# Mutating a minibinder against a Sinomonas ESAT-6-like protein

The surface that the binder covered on the Sinomonas ESAT-6-like protein was a long helical face, with aliphatic and aromatic side chains interspersed among polar and charged ones.

Target sequence: MAIQQGANVAELRGVAKQFDAKANEVDQIKNNLNALINNNIPANWAGRDAEQFKGEWQATGMKSLAKLVEQLRDASRTMNTNATAQEQTSSSLH

The 68-residue minibinder laid two helices and their connecting loop against this face.

Starting binder: MRELERQLDEIRESVREEIREISEFLFRQARYFSRRIIPLAIELLRALFDVYRIMEQVLRILRRGERR

Folding the sequences together gives this model.
């Protein structure tokens, strides 16, 4: 029914907003962690273990979090696209 | 909808892996992490669990919206 499709549209857009909010939150935490690590290695923690940790953060932690951020944003975009398609289908009642 | 379900599955796996890796990093480097990184790691874990909860909401919406 048109009412059920309208409710799904509103719910999809609402969850898309939540995914965007979480993507921004994860991205900000990622950047804060990156700054903290770069500011303290080697300045306050030096040596082979510290450089290995920083390298692992750069190679894995940063990239995996950046990928997750983009996955959340892509899913939000897909939810909004689906919501728009459902709205257009419901509006085409002529 | 199939694309969105695929994206959610990929996000679930990414979230699970990030939680594991954060936990392992904290345990391996606990002396260094305890004062400066732990609050940020906790914030990240909270955000990751929030993603799980939002994903469950999405799946519920998708399953209810399917014609039967």
């Amino acid at each position: 029914m048109a009412i059920q499709q309208g409710a799904n549209v509103a719910e999809l857009r609402g969850v898309a907003k939540q995914f965007d909010a979480k993507a921004n939150e994860v991205d900000q935490i990622k950047n804060n962690l990156n700054a903290l690590i770069n500011n303290n290695i080697p300045a306050n923690w030096a040596g082979r273990d510290a450089e290995q940790f920083k390298g692992e953060w750069q190679a894995t932690g940063m990239k995996s979090l950046a990928k997750l951020v983009e996955q959340l944003r892509d899913a939000s975009r897909t939810m909004n696209t689906n919501a728009t398609a459902q709205e257009q289908t419901s509006s085409s009642l002529h | 909808m199939r694309e969105l379900e695929r994206q959610l599955d990929e996000i679930r796996e990414s979230v699970r892996e990030e939680i594991r890796e954060i936990s392992e990093f904290l345990f391996r480097q606990a002396r260094y992490f305890s004062r400066r990184i732990i609050p940020l790691a906790i914030e990240l874990l909270r955000a990751l669990f929030d993603v799980y909860r939002i994903m469950e909401q999405v799946l519920r919406i998708l399953r209810r919206g399917e014609r039967r």

Nothing was measured experimentally; all structures and binding effects were computed predictions. Each trial mutated the current lead, initially the starting binder, and was compared with it.

Trial 1. E18W/I61R was predicted to weaken binding greatly. Binder Glu18 in helix 1 had rested against target Ser64 and Leu65, and binder Ile61 in helix 2 against target Glu11 and Leu12. The variant could not be placed reliably, and either the bulky indole or the new charge could have been responsible.

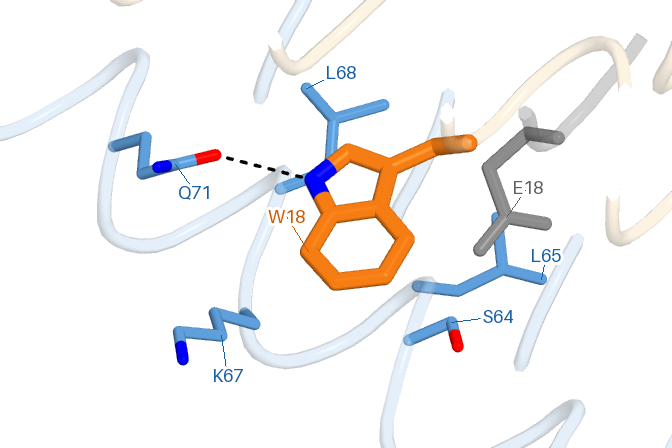
E18W beside target Ser64, Leu65, Lys67, Leu68 and Gln71, with the old side chain gray, the new one orange and target residues blue. Here and below, any dashes link polar atoms that lie close in one sampled model; the text goes by what most predictions agree on, which may be fewer bonds.

Trial 2. For I54A/I61L, predicted affinity fell steeply, and no dependable complex emerged. Binder Ile54 in helix 2 had covered target Gln18, Phe19 and Lys22. Alanine probably left that patch underfilled, although the altered branching at binder position 61 may also have mattered.

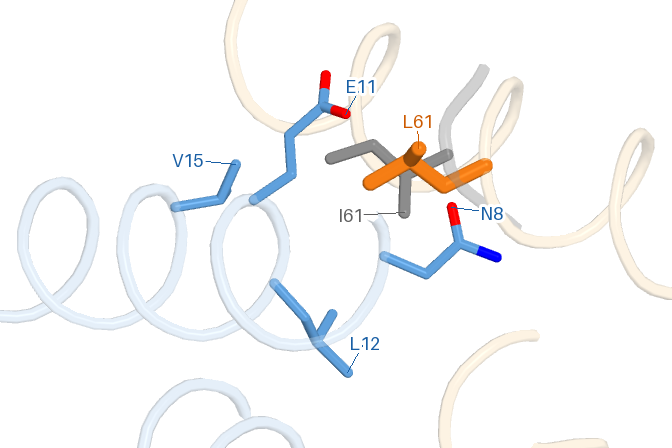
I61L with target Asn8, Glu11, Leu12 and Val15.

Trial 3. L4P/I54L made for a better predicted binder and became the current lead. Near the start of helix 1, binder Leu4 had contacted target Ala75, Thr78 and Met79, whereas proline met Asn82. Binder Leu8 shifted from target Phe19 to Thr78 and Met79, and binder Gln7 lost its hydrogen bond to target Thr78. Binder Leu54 kept target Gln18 and Phe19 but released Lys22. A helix's first turn often tolerates proline, and the repacking may have helped, but neither mutation could be credited alone.

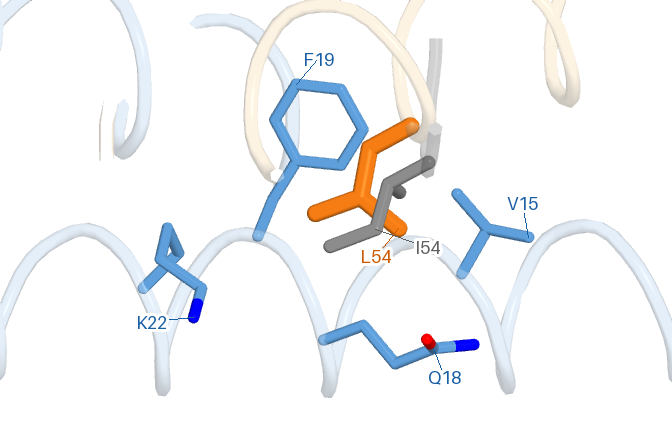
I54L with target Val15, Gln18, Phe19 and Lys22.

Trial 4. I22A/L54I severely weakened modelled binding, leaving no trustworthy pose. Binder Ile22 in helix 1 had nestled against target Ser64, Leu65 and Leu68. Since L54I merely restored the starting residue, lost hydrophobic bulk at position 22 seemed the likelier cause, though the reversion may have contributed.

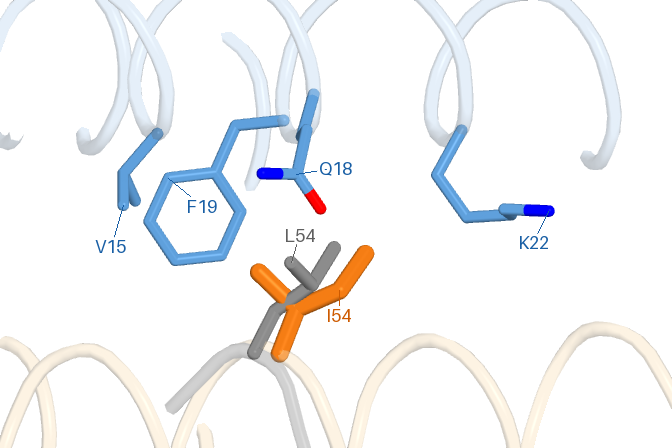
L54I with target Val15, Gln18, Phe19 and Lys22.

Trial 5. With E21R/F33Y, computed affinity dropped far below that of the current lead. Binder position 21 in helix 1 only grazed the target with either charge. In the binder's loop, Phe33 had leaned on target Phe53, but tyrosine made no lasting contact. Its hydroxyl may have suited that nonpolar spot poorly, although the charge reversal could not be excluded.

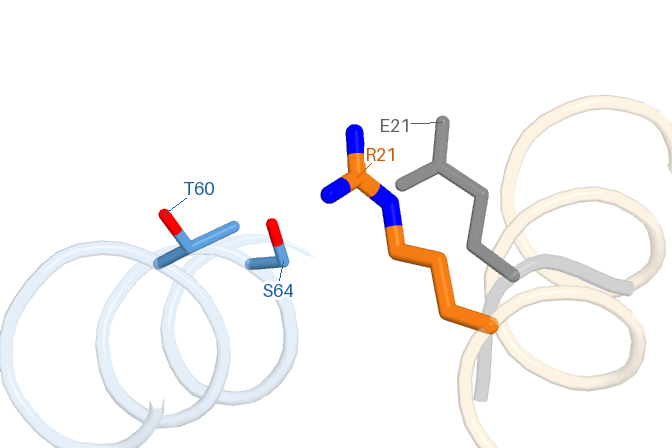
E21R near target Thr60 and Ser64, with the old binder superimposed on the new pose.

Trial 6. Q29Y gave an essentially unchanged binder in the prediction and was not kept. Like binder Gln29 in helix 1, tyrosine lay against target Phe53 and Glu56, and it added hydrogen bonds to target Gln52 and Glu56. Competition from water, or the packing changes elsewhere along the helix, may have cancelled any benefit.

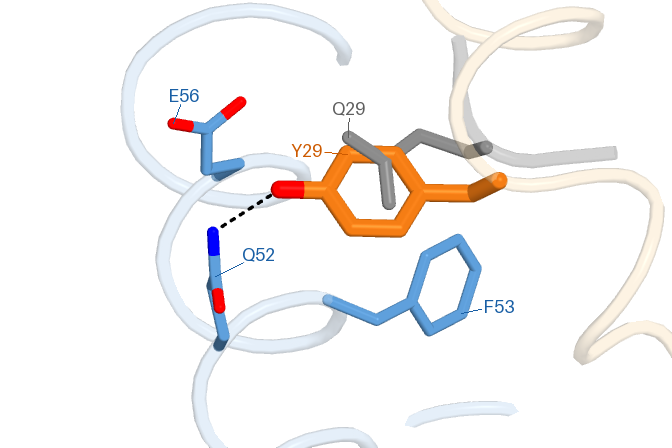
Q29Y with target Gln52, Phe53 and Glu56.

Trial 7. F25W sharply weakened predicted binding. Binder Phe25 in helix 1 had sat over target Glu56, Trp57, Thr60 and Gly61. Tryptophan retained most of that packing, reached target Phe53 and hydrogen-bonded to the backbone of target Glu56. These contacts did not explain the loss; perhaps the larger ring fitted awkwardly over the glycine.

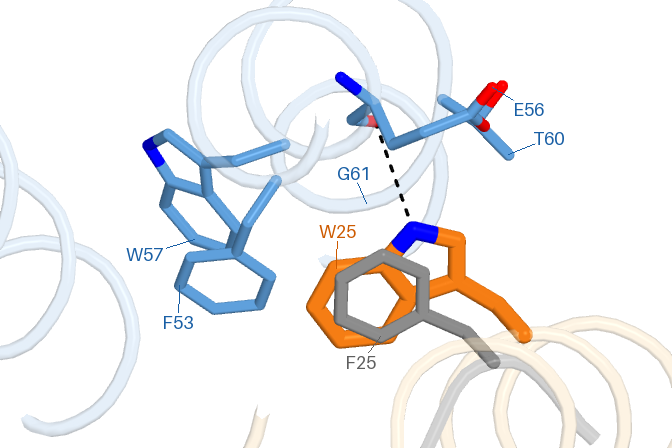
F25W with target Phe53, Glu56, Trp57, Thr60 and Gly61.

Trial 8. For R64K, predicted affinity stayed about level, and arginine remained. Both residues, late in binder helix 2, formed a salt bridge with target Glu11, suggesting that either positive side chain would serve.

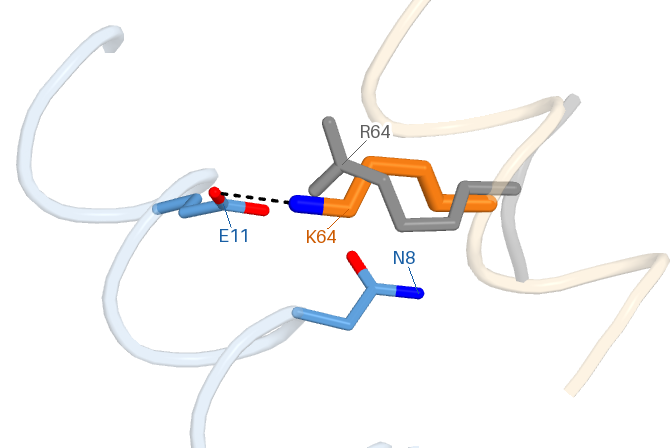
R64K with target Asn8 and Glu11.

Trial 9. I37Y/L54F made for a far worse predicted binder with no reliable placement. At the start of helix 2, binder Ile37 had touched target Leu36 and Phe53, while binder Leu54 had met target Gln18 and Phe19. An aromatic ring may have crowded either site.

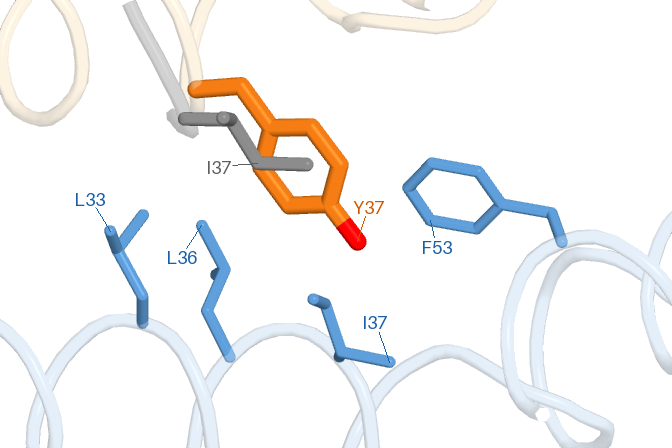
I37Y with target Leu33, Leu36, Ile37 and Phe53.

Trial 10. R36D/R53D had no appreciable effect on computed binding and was set aside. In the binder's loop, Asp36 kept arginine's contact with target Leu36 but lost its hydrogen bond to target Asn40. Binder position 53 in helix 2 had no persistent partner before or after. Neither positive charge appeared essential.

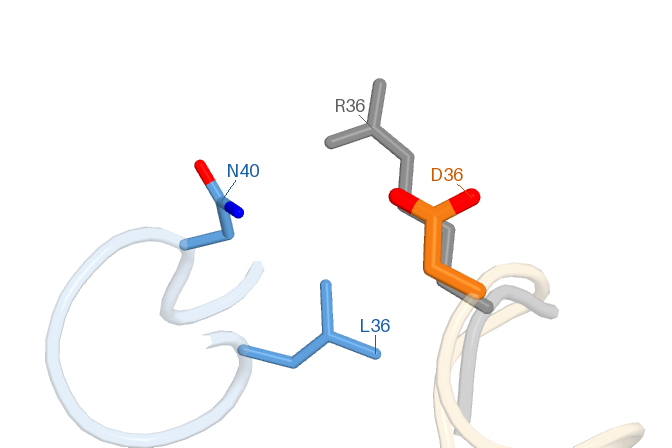
R36D with target Leu36 and Asn40.

Trial 11. With D50Q, expected affinity held roughly steady, so the current lead stood. Binder Asp50 in helix 2 had formed a salt bridge with target Lys22. Glutamine stayed against that lysine and hydrogen-bonded to it, apparently an adequate neutral substitute.

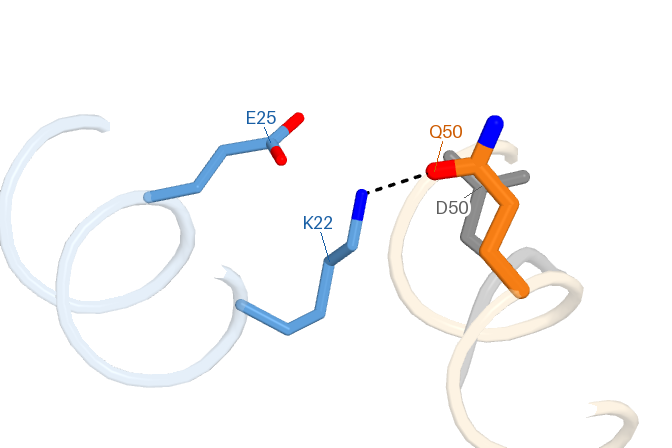
D50Q with target Lys22 and Glu25.

Trial 12. M55D produced a better predicted binder and became the current lead. Binder Met55 in helix 2 had packed against target Phe19, which aspartate scarcely reached. Meanwhile, binder Val15 moved from target Leu68 to Leu72, binder Ile19 picked up target Leu68, and binder Val58 gained target Val15. A carboxylate is an unlikely partner for a phenyl ring, so the gain plausibly came from a shorter side chain letting the helices settle.

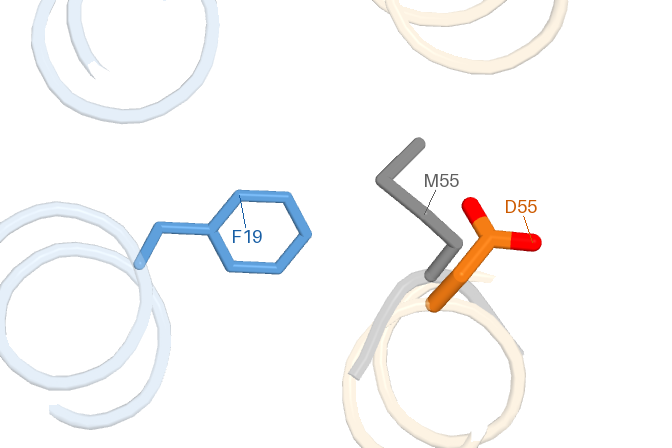
M55D beside target Phe19.

Trial 13. I37V left predicted binding much the same and was not adopted. In the current lead, binder Ile37 touched target Phe53; valine met target Leu36 and Trp45 instead. One hydrophobic arrangement seemed to replace another at little cost.

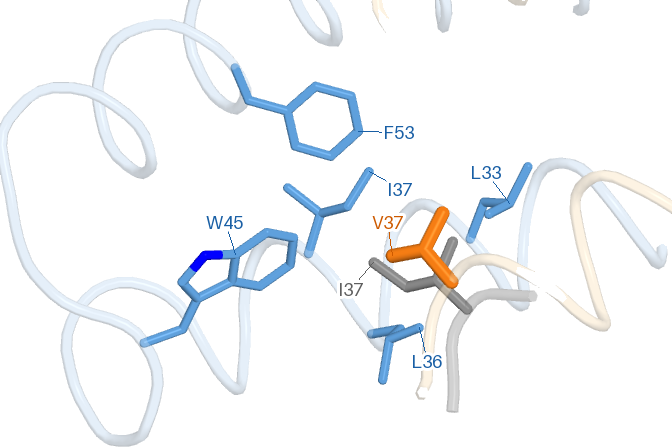
I37V with target Leu33, Leu36, Ile37, Trp45 and Phe53.

Trial 14. For Q29Y, now alongside M55D, modelled affinity again stayed about level, and glutamine was retained. Both side chains lay against target Phe53 and Glu56, this time without added hydrogen bonds. The ring apparently offered little in either background.

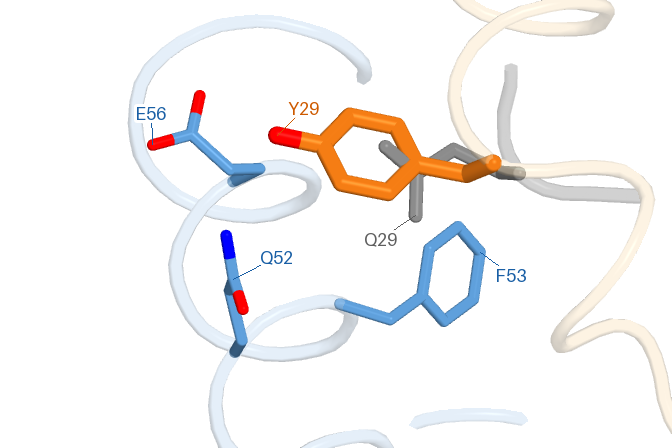
Q29Y beside target Gln52, Phe53 and Glu56.

Trial 15. E24Y made for a practically unchanged predicted binder and was dropped. Neither glutamate nor tyrosine at this helix 1 position engaged the target consistently, which probably explained the indifference.

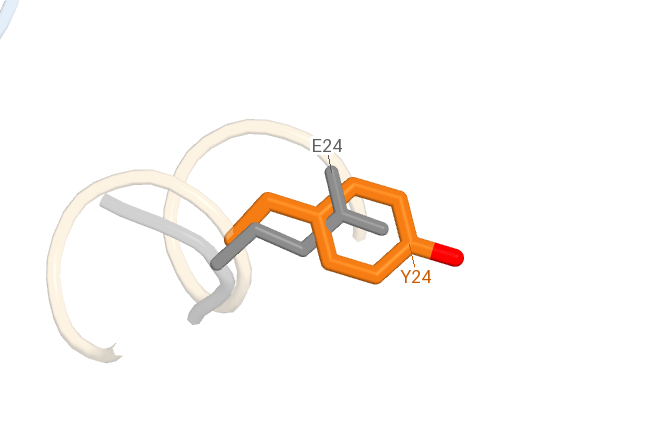
E24Y, with no target residue near enough to draw.

Trial 16. R36D alone had little effect on computed binding and was not carried forward. Contact with target Leu36 again survived while the hydrogen bond to target Asn40 disappeared, supporting the inference that this bond was dispensable.

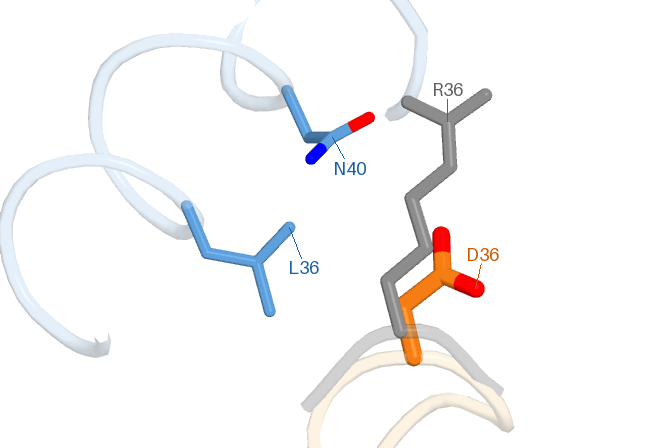
R36D beside target Leu36 and Asn40.

Trial 17. For Q57G, predicted affinity fell heavily. Binder Gln57 in helix 2 had rested on target Val15, and glycine lost that contact, although binder Leu44 gained one with target Ile29. Glycine's flexibility may also have destabilized the helix.

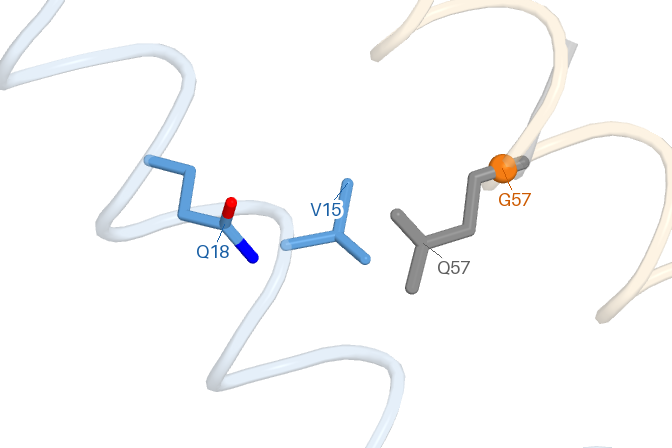
Q57G with target Val15 and Gln18.

Trial 18. L8I/V58I yielded a much worse predicted binder, without a credible bound arrangement. Binder Leu8 had contacted target Thr78 and Met79, and binder Val58 target Val15 and Met79. With both helices converging on that methionine, altered branching or an extra carbon may have upset a close fit.

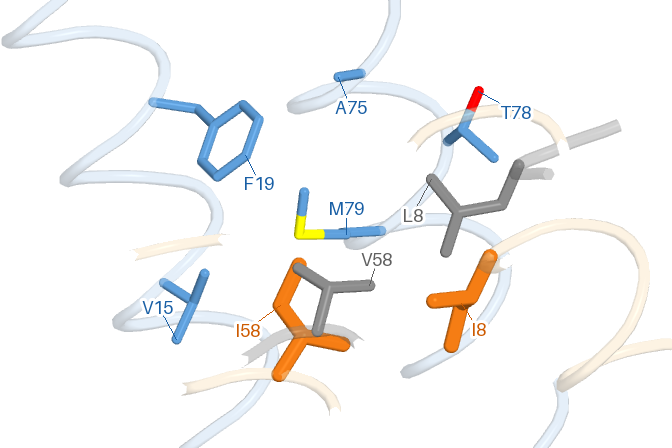
L8I/V58I with target Val15, Phe19, Ala75, Thr78 and Met79.

The best design came from trial 12 and carried L4P/I54L/M55D. It had a confidently modelled interface and was predicted to bind far better than the starting binder.

Final binder: MREPERQLDEIRESVREEIREISEFLFRQARYFSRRIIPLAIELLRALFDVYRLDEQVLRILRRGERR

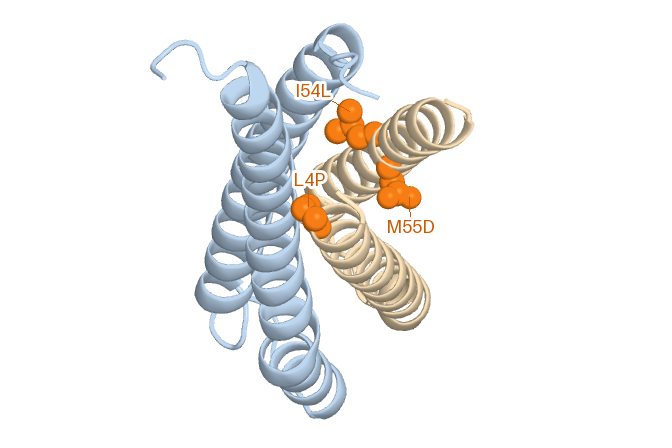
The final complex, with the target pale blue, the binder pale orange and side chains that differ from the start as orange spheres.

Overall, the predictions favored closely fitted hydrophobic side chains along both binder helices. In helix 1, these included Leu8 against target Met79, Ile22 against target Leu65 and Leu68, and Phe25 over target Trp57 and Gly61. Around the loop, binder Phe33 met target Phe53, and position 37 accepted isoleucine or valine. Helix 2 presented Leu54 to target Phe19, and Gln57 and Val58 to target Val15. Aspartate was preferred to methionine at binder position 55, while Pro4 and Leu54 were supported only as a pair.

The polar contacts at binder positions 36, 50 and 64 were more forgiving: arginine or aspartate served near target Leu36, aspartate or glutamine opposite target Lys22, and arginine or lysine opposite target Glu11. Tyrosine at binder position 24 or 29 brought no predicted gain. The predictions argued directly against binder Trp25 and Gly57. Less certainly, because the mutations came in pairs, they disfavored alanine at binder positions 22 and 54, new aromatic rings at 18, 37 and 54, tyrosine at 33, and isoleucine at 8 and 58.